# Shaping a nanobody against Pam3 gp18

The target is the gp18 domain-containing baseplate plug protein of cyanophage Pam3.

Target sequence: MKVIPLNNGYAVQRFRVQLNNHYLVFRLHWLTRFNYFCVDIYEQGEPVVLGRALHVGVNLLAGLNTDIGPLILAGETPTIANLGINNRLTWYPDNE

Starting nanobody: QVQLVESGGGLVQPGGSLRLSCAASGFTFSSYFMNWVRQPPGKGLEWVSDIDPGEKYPTYADSVEGRFTIIRDNDKKMVYLQMTSLKTEDTAVYYCARGGEGEYQNYLPPFLDYEGQGTQVTVSS

Modelled complex:
């Protein structure tokens, strides 16, 4: 498994990460009205998931037919201030 | 010590072309994402383009896609930005920036190492 770095203090952030043979772009956007991060994930410009809420214990890829493997947040409920500090997004390779 | 030296800027008319160069030293160049960022007059930094360590997967800001091409040469430790169809909005100091190592690249400007002096591009009639 691998920890996906998240950076506190930003209402919007974008990053690219390689998970095995998948080259993914993540966009996190804080929804101030609803108090959670919305996550978009792209692979080679094509959406894998759009608008998925970043909640503790929930696989961001749940219900999708992909071979990426689960992406699960653990720890405290994310805020702008605590993201990646009191919580951790972890990738679990699907080949186990 | 990381060193990034930008060159190739200048004054150009709208619709013109320029090629920026960035010479890198002081780190394992082929292990890092490389980026171009720019600072328009009186504004903050904005990300322009990146390219992965493997030289395979360039990406671009929406405002420059189709007009700019990022190229890297790992053997020469060089990054280039080929700019075409230049607009007055492209006027800025352009910086080469070292990004993430290996498999991860964050696009927020504080996470990019832009230690060079930059190169001025001015697009004016």
């Amino acid at each position: 498994m691998k920890v996906i770095p998240l950076n506190n203090g930003y209402a919007v952030q974008r990053f690219r990460v390689q998970l095995n043979n998948h080259y993914l772009v993540f966009r996190l956007h804080w929804l101030t009205r609803f108090n959670y991060f919305c996550v978009d994930i792209y692979e080679q410009g094509e959406p894998v998931v759009l608008g998925r809420a970043l909640h503790v214990g929930v696989n961001l890829l749940a219900g999708l037919n992909t071979d990426i493997g689960p992406l699960i947040l653990a720890g405290e409920t994310p805020t702008i201030a605590n993201l990646g500090i009191n919580n951790r997004l972890t990738w679990y390779p699907d080949n186990e | 010590q990381v060193q990034l030296v930008e060159s190739g800027g200048g004054l150009v008319q709208p619709g013109g072309s320029l090629r920026l160069s960035c010479a890198a030293s002081g780190f394992t160049f082929s292990s890092y994402f490389m980026n171009w960022v720019r600072q328009p007059p009186g504004k903050g930094l904005e990300w322009v383009s990146d390219i992965d360590p493997g030289e395979k997967y360039p990406t671009y800001a929406d405002s420059v896609e189709g007009r700019f091409t990022i190229i890297r040469d790992n053997d020469k430790k060089m990054v280039y930005l080929q700019m075409t169809s230049l607009k007055t909005e492209d006027t800025a100091v352009y910086y080469c920036a070292r990004g993430g190592e290996g498999e991860y690249q964050n696009y927020l400007p504080p996470f990019l190492d832009y230690e060079g002096q930059g190169t001025q591009v001015t697009v004016s009639s």

The site combines target strand residues R14 to Q18, Y23 and V25 with target loop residues K2, P5, N7, Y10 and Q44. The nanobody's third binding loop, CDR3, pairs its backbone with the R14 to Q18 strand, while residues in and around CDR1 and CDR2 gather at target R16.

All structures and outcomes here are computed, and none has been measured in an experiment. Numbering runs sequentially along each chain rather than by an antibody scheme, and residues belong to the binder unless marked as the target's. Each variant is made from, and compared with, the best design so far, called the reference.

## The CDR2 flanks and the CDR3 loop

What happens with D to N at position 50 and T to K at position 59, on either side of CDR2?

Prediction: The effect on modelled binding is strongly negative. In the reference, D50 forms a salt bridge with target R16, and T59 just grazes it. The variant cannot be placed reliably on the target, plausibly because it removes a negative charge and adds a positive one beside an arginine.

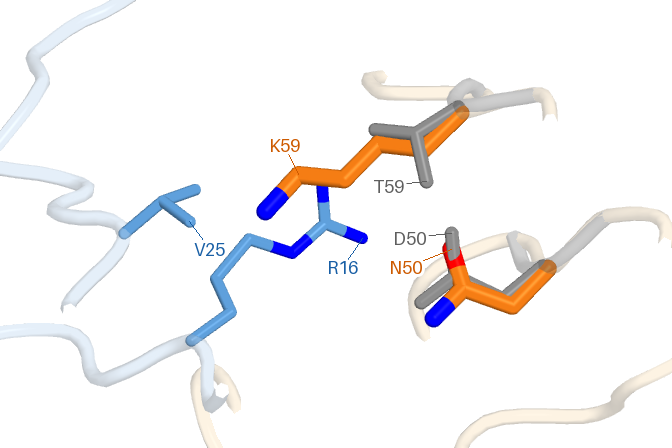
D to N at position 50 and T to K at position 59, overlaid on the reference pose near target R16 and V25, with old side chains gray, new ones orange and target residues blue. The close-ups each come from a single predicted structure, whose polar contacts are dashed; some don't hold up in repeat predictions, and the text doesn't count them.

How does CDR3 respond to E to G at position 103 and L to N at position 108?

Prediction: This variant is a better predicted binder and becomes the reference. G103 gives up a salt bridge with target K2 and packing on target Q18, but keeps the backbone hydrogen bond to Q18. N108 rests against target Y10 and Q13 as leucine does, and adds hydrogen bonds to target N7 and the backbone of target R14.

Nearby, N106 and Y107 gain hydrogen bonds to target Q13 and R16 respectively, and P109 meets target Y10, although Y104 loses its bond to target N7. The wider polar network may outweigh the lost salt bridge, but neither substitution can take the credit alone.

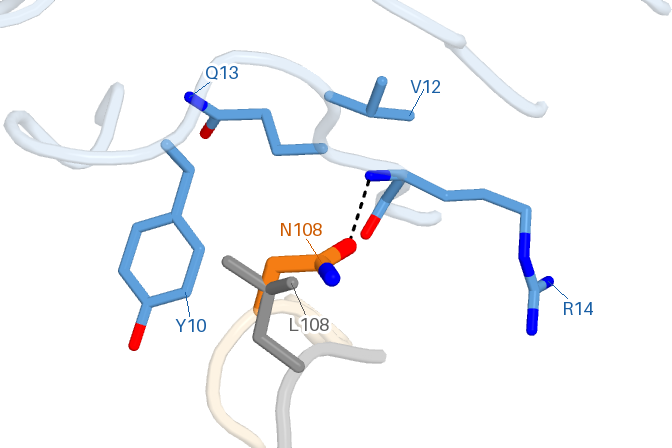
L to N at position 108, beside target Y10, V12, Q13 and R14.

## Around the target's central strand

What follows from Y to W at position 57, in CDR2, and N to L at position 106, in CDR3?

Prediction: Predicted affinity falls sharply, and no dependable bound arrangement emerges. Y57 lies against target Y23 and makes a backbone hydrogen bond to target R16, while N106 bonds to target Q13 and touches target F15. Tryptophan may be too bulky here, and leucine's side chain cannot form hydrogen bonds.

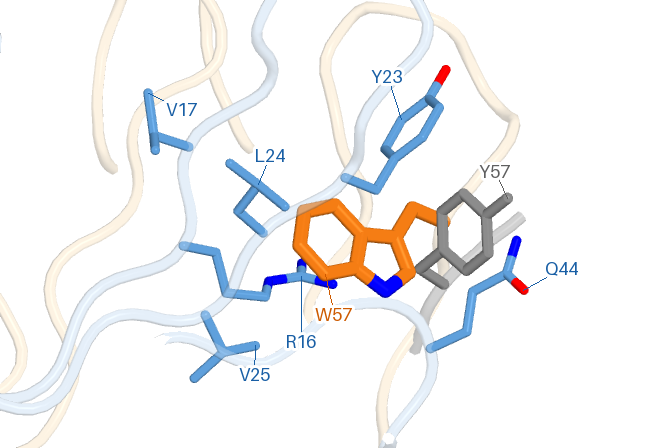
Y to W at position 57, near target R16, Y23, V25 and Q44.

What about G to N at position 54, in CDR2, with Q to N at position 105, in CDR3?

Prediction: The variant is a poorer predicted binder. Position 54 makes no lasting target contact in either form, and position 105 keeps its backbone bond to target R16. F111 gains packing on target N7 and Y10, but N106 loses its hold on target Q13 and F15, and Y107 its hydrogen bond to target R16. These indirect losses may account for the decline.

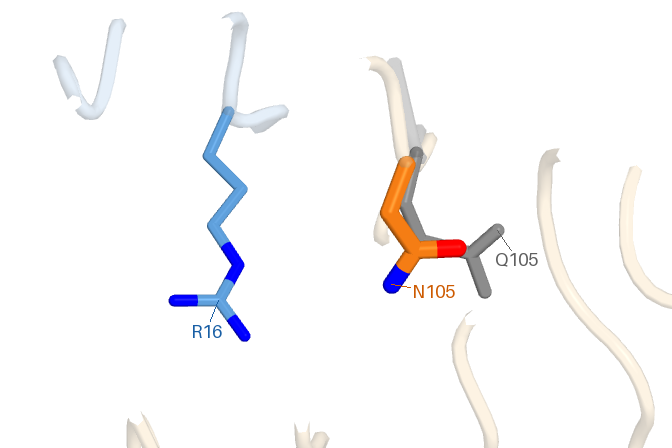
Q to N at position 105, beside target R16.

How does the design fare with F to D at position 33, in CDR1, and G to N at position 103?

Prediction: It becomes a far poorer predicted binder, with an uncertain placement. In the reference, F33 lies against target R16 and G103 pairs with the backbone of target Q18. Aspartate offers the arginine an opposite charge, but may not replace the broad surface of an aromatic ring. Losing glycine's flexibility could also contribute.

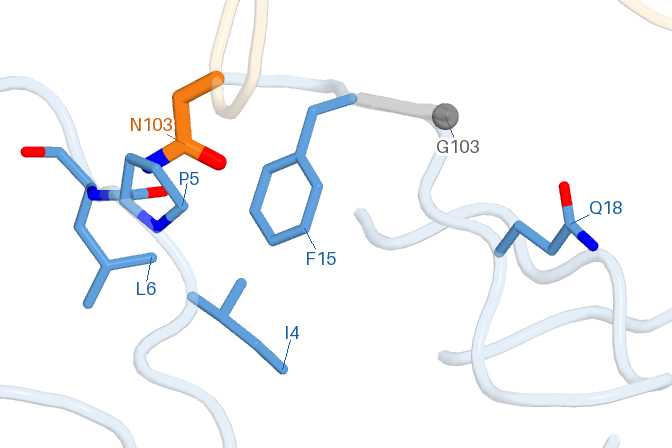
G to N at position 103, overlaid on the reference pose near target P5, F15 and Q18.

## CDR3 and the target's N-terminal loop

What comes of N to F at position 108 and P to V at position 109?

Prediction: The predicted effect is strongly negative, and the complex has no trustworthy geometry. Phenylalanine lacks the amide of N108, which sits within hydrogen-bonding reach of the target R14 backbone. Valine replaces a proline that leans on target Y10 and may help hold the loop's shape.

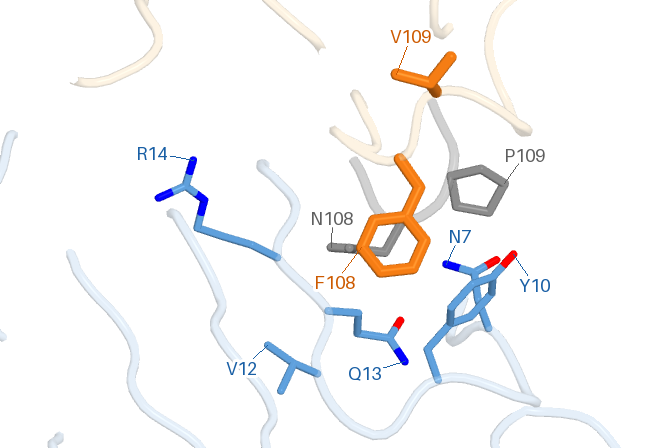
N to F at position 108 and P to V at position 109, near target N7, Y10, Q13 and R14.

Suppose the substitutions are Y to N at position 104 and N to S at position 106?

Prediction: Predicted affinity falls steeply. Y104 covers target I4, P5, F15 and V17 and bonds to the backbone of P5, while N106 contacts target Q13 and F15. The variant's own contacts cannot be assigned reliably, but two smaller polar residues probably leave much of this hydrophobic patch uncovered.

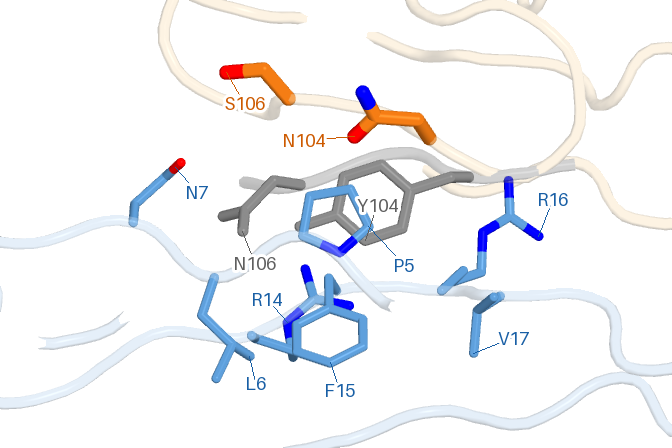
Y to N at position 104 and N to S at position 106, overlaid on the reference pose near target P5, F15 and V17.

What does G to E at position 103 do alongside N to R at position 108?

Prediction: The result is a much poorer predicted binder that finds no convincing fit. Glutamate pairs with the target Q18 backbone in the starting design, as glycine does here, so suspicion leans toward arginine. Its length and charge may not suit the place where N108 bonds to target N7 and R14, though glutamate could carry a cost too.

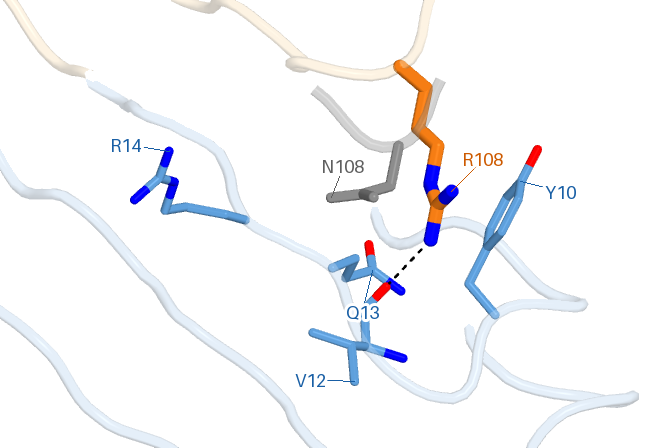
N to R at position 108, beside target Y10, V12, Q13 and R14.

## The edges of the interface

Where do T to Q at position 59 and P to F at position 109 lead?

Prediction: There is a large fall in predicted affinity. Q59 contacts target R16 as threonine does, but F109 only brushes target Y10, where proline packs. D52 gains contact with target Y23, and N108 trades its bond to target N7 for one to the target V12 backbone. Y107 loses its hydrogen bond to target R16. Both proline replacements occur in much poorer variants, suggesting that P109 helps organize the loop.

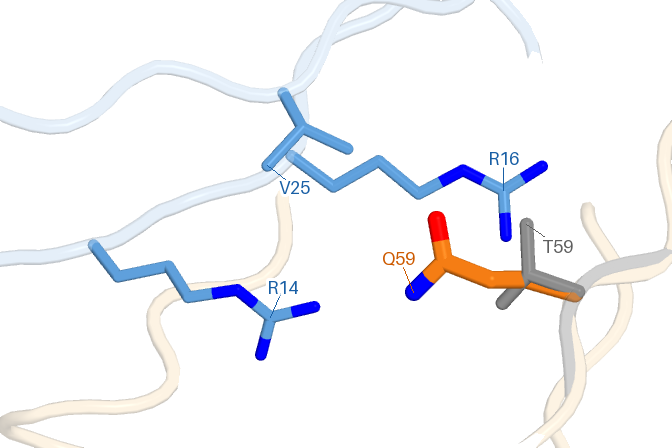
T to Q at position 59 near target R14, R16 and V25, with the reference binder overlaid on the variant's pose.

What is the effect of D to W at position 52, in CDR2, and G to Y at position 103?

Prediction: Predicted affinity falls. D52 only skims target R16, whereas W52 spreads over target R16, V17, Q18 and Y23. Y103 keeps the backbone bond to target Q18 and adds packing there. However, F33 loses its contact with target R16, so the added bulk may displace an interaction worth more than those it creates.

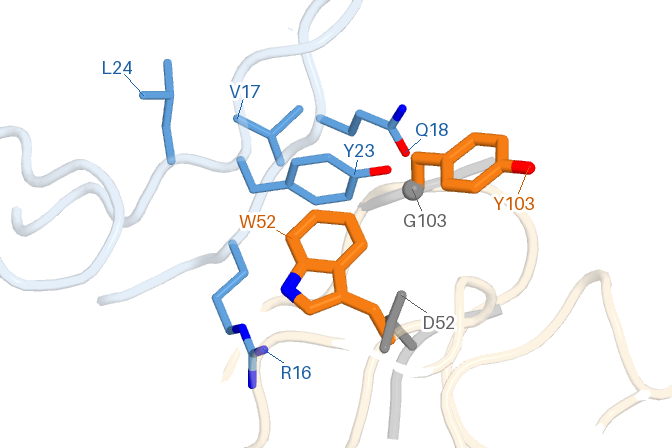
D to W at position 52 and G to Y at position 103, near target R16, V17, Q18 and Y23.

How do Q to N at position 105 and P to D at position 110, later in CDR3, play out?

Prediction: Predicted affinity rises sharply, and this variant becomes the reference. N105 retains the backbone bond to target R16, and neither residue at position 110 touches the target consistently. F111 gains packing on target N7 and Y10. Meanwhile, Y104 loses its bond to target P5 and its contact with target V17, and N106 loses its bond to target Q13.

These contacts do not explain so large a gain. N105 also appears in the poorer variant carrying N54, so either D110 helps, perhaps through loop shape, or N54 masks a benefit of N105, or both.

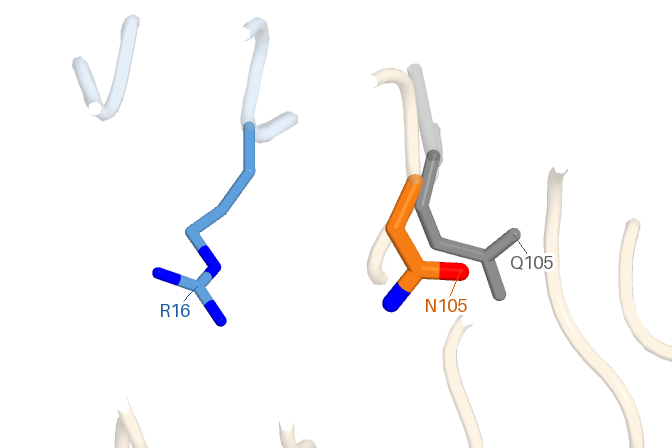
Q to N at position 105, next to target R16.

## The middle of CDR3 and the surroundings of target R16

What happens with Y to I at position 104 and N to I at position 106?

Prediction: The predicted effect is heavily negative, leaving the binding mode unresolved. In the current reference, Y104 sits on target P5 and F15, while N106 makes only glancing contact with target N7, R14 and F15. Isoleucine is hydrophobic, but its short, branched shape may neither match the ring's reach nor suit the loop.

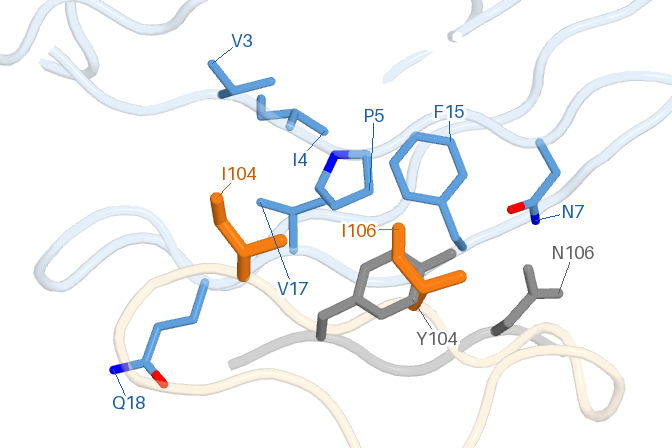
Y to I at position 104 and N to I at position 106, near target P5, N7, F15 and V17.

And G to L at position 103 with N to L at position 105?

Prediction: This is a far poorer predicted binder, without a credible docked structure. G103 and N105 hold target Q18 and R16 through backbone hydrogen bonds. Leucine could make those in principle, so its bulk may instead disturb the conformation that lines them up.

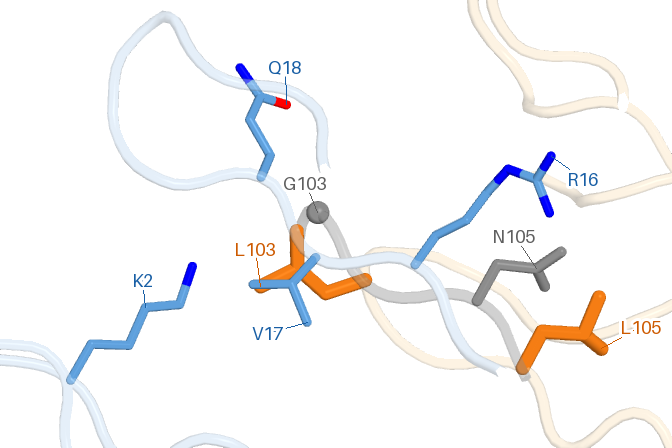
G to L at position 103 and N to L at position 105, near target K2, R16, V17 and Q18.

What results from Y to L at position 104 and N to Y at position 108?

Prediction: Predicted affinity falls a long way, and the nanobody's position becomes uncertain. Leucine removes the ring that covers target P5 and F15. N108 has only faint contact with target Y10 in this reference, and a ring there evidently does not compensate.

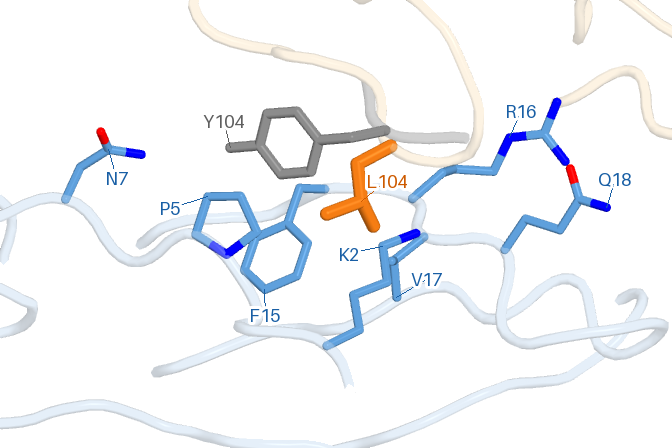
Y to L at position 104, overlaid on the reference pose near target P5, N7, F15 and V17.

How does the interface take D to E at position 50 and N to K at position 105?

Prediction: The variant is a much poorer predicted binder, with no well-defined complex. Glutamate keeps the charge of D50, but its extra length may misalign the salt bridge to target R16. Lysine brings a positive charge to the position whose backbone pairs with that same arginine. Either could be responsible.

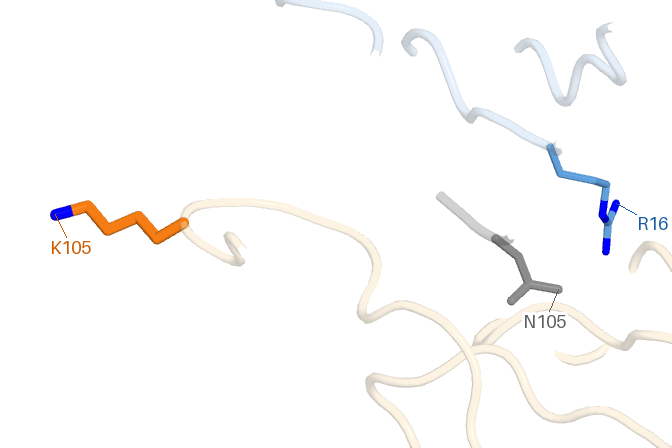
N to K at position 105, overlaid on the reference pose beside target R16.

What if Y to L at position 104 comes with Y to N at position 107?

Prediction: The predicted effect is again strongly negative, and no placement is reliable. Besides Y104 on target P5 and F15, the reference has Y107 pairing with the target R14 backbone and lying against target R14 and R16. Aromatic rings suit the flat ends of arginines, so the variant probably gives up two useful packing surfaces.

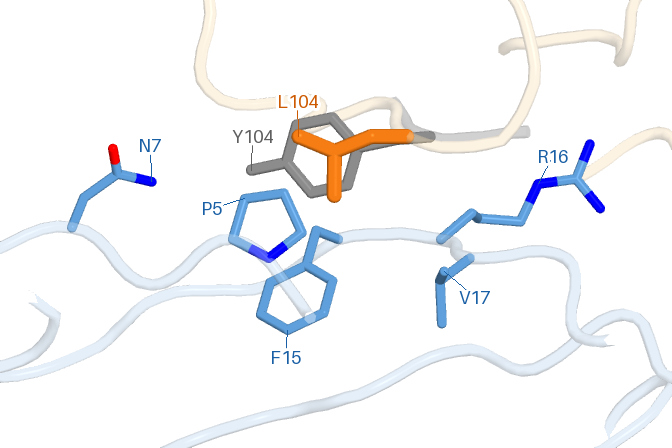
Y to L at position 104, overlaid on the reference pose near target P5, F15 and R16.

What do G to E at position 103 and N to Q at position 105, both returns to starting residues, produce?

Prediction: Predicted affinity falls substantially. Both backbone bonds to the target strand persist, E103 regains its salt bridge with target K2 and packing on target Q18, and Y107 gains contact with target F15. The contacts therefore do not explain the loss. One possibility is that smaller residues at these positions better suit the bound loop.

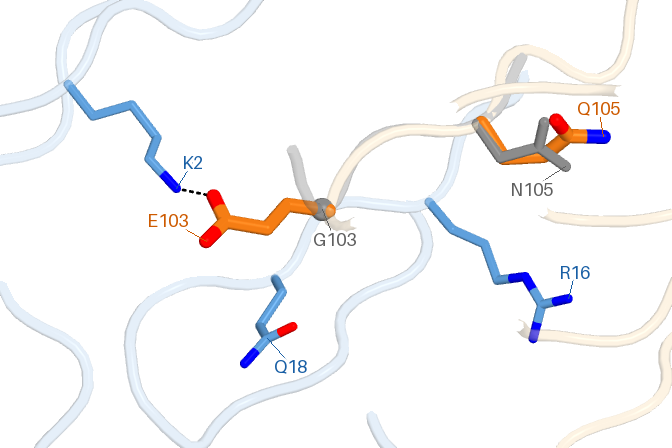
G to E at position 103 and N to Q at position 105, near target K2, R16 and Q18.

How does D to Y at position 50 combine with N to F at position 105?

Prediction: The pair makes a far poorer predicted binder, whose contacts cannot be trusted. Tyrosine removes the charge that pairs D50 with target R16, and phenylalanine may crowd the backbone bond between position 105 and that arginine.

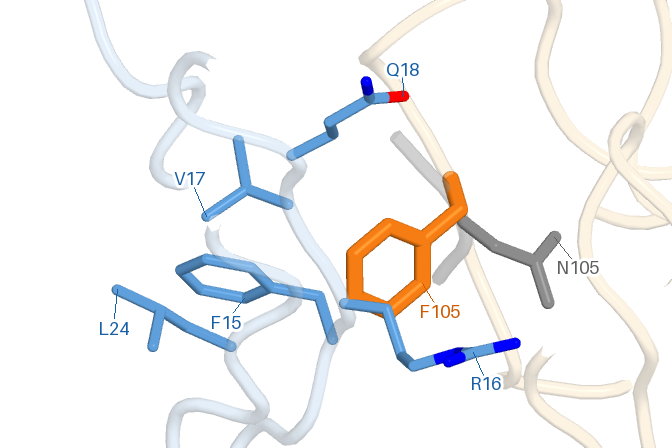
N to F at position 105, overlaid on the reference pose near target F15, R16, V17 and Q18.

## The interface as a whole

The best design is a far better predicted binder than the start, with a confidently modelled interface. It carries E to G at position 103, Q to N at position 105, L to N at position 108 and P to D at position 110.

Final nanobody: QVQLVESGGGLVQPGGSLRLSCAASGFTFSSYFMNWVRQPPGKGLEWVSDIDPGEKYPTYADSVEGRFTIIRDNDKKMVYLQMTSLKTEDTAVYYCARGGEGGYNNYNPDFLDYEGQGTQVTVSS

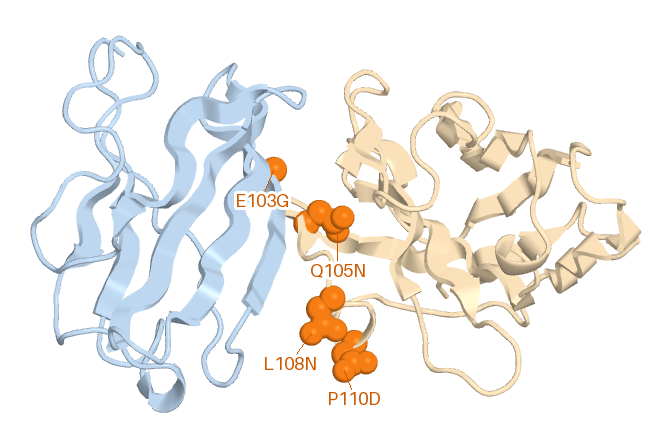
The final complex, with the target pale blue, the binder pale orange and side chains that differ from the start as orange spheres.

The predictions favor a binder that surrounds target R16, with a short acidic side chain at position 50, aromatic rings at 33 and 107, and support from T59. Y57 adds a backbone hydrogen bond to that arginine and rests on target Y23 and Q44.

They also favor a CDR3 whose backbone pairs with the target strand, joining positions 103, 105 and 107 to target Q18, R16 and R14, while G102 bonds to target K2. The preferred loop combines glycine at 103, compact polar asparagines at 105 and 108, proline at 109 and aspartate at 110. It sets the ring of Y104 on target P5 and F15, and that of F111 on target N7 and Y10.

Because the substitutions come in pairs, each single-position preference is an inference. Together, the predictions argue against removing the rings at 33, 104 and 107, altering D50 or P109, placing positive charge near target R16, or adding bulk at 103, 105 and 108, even where a larger side chain offers extra contacts.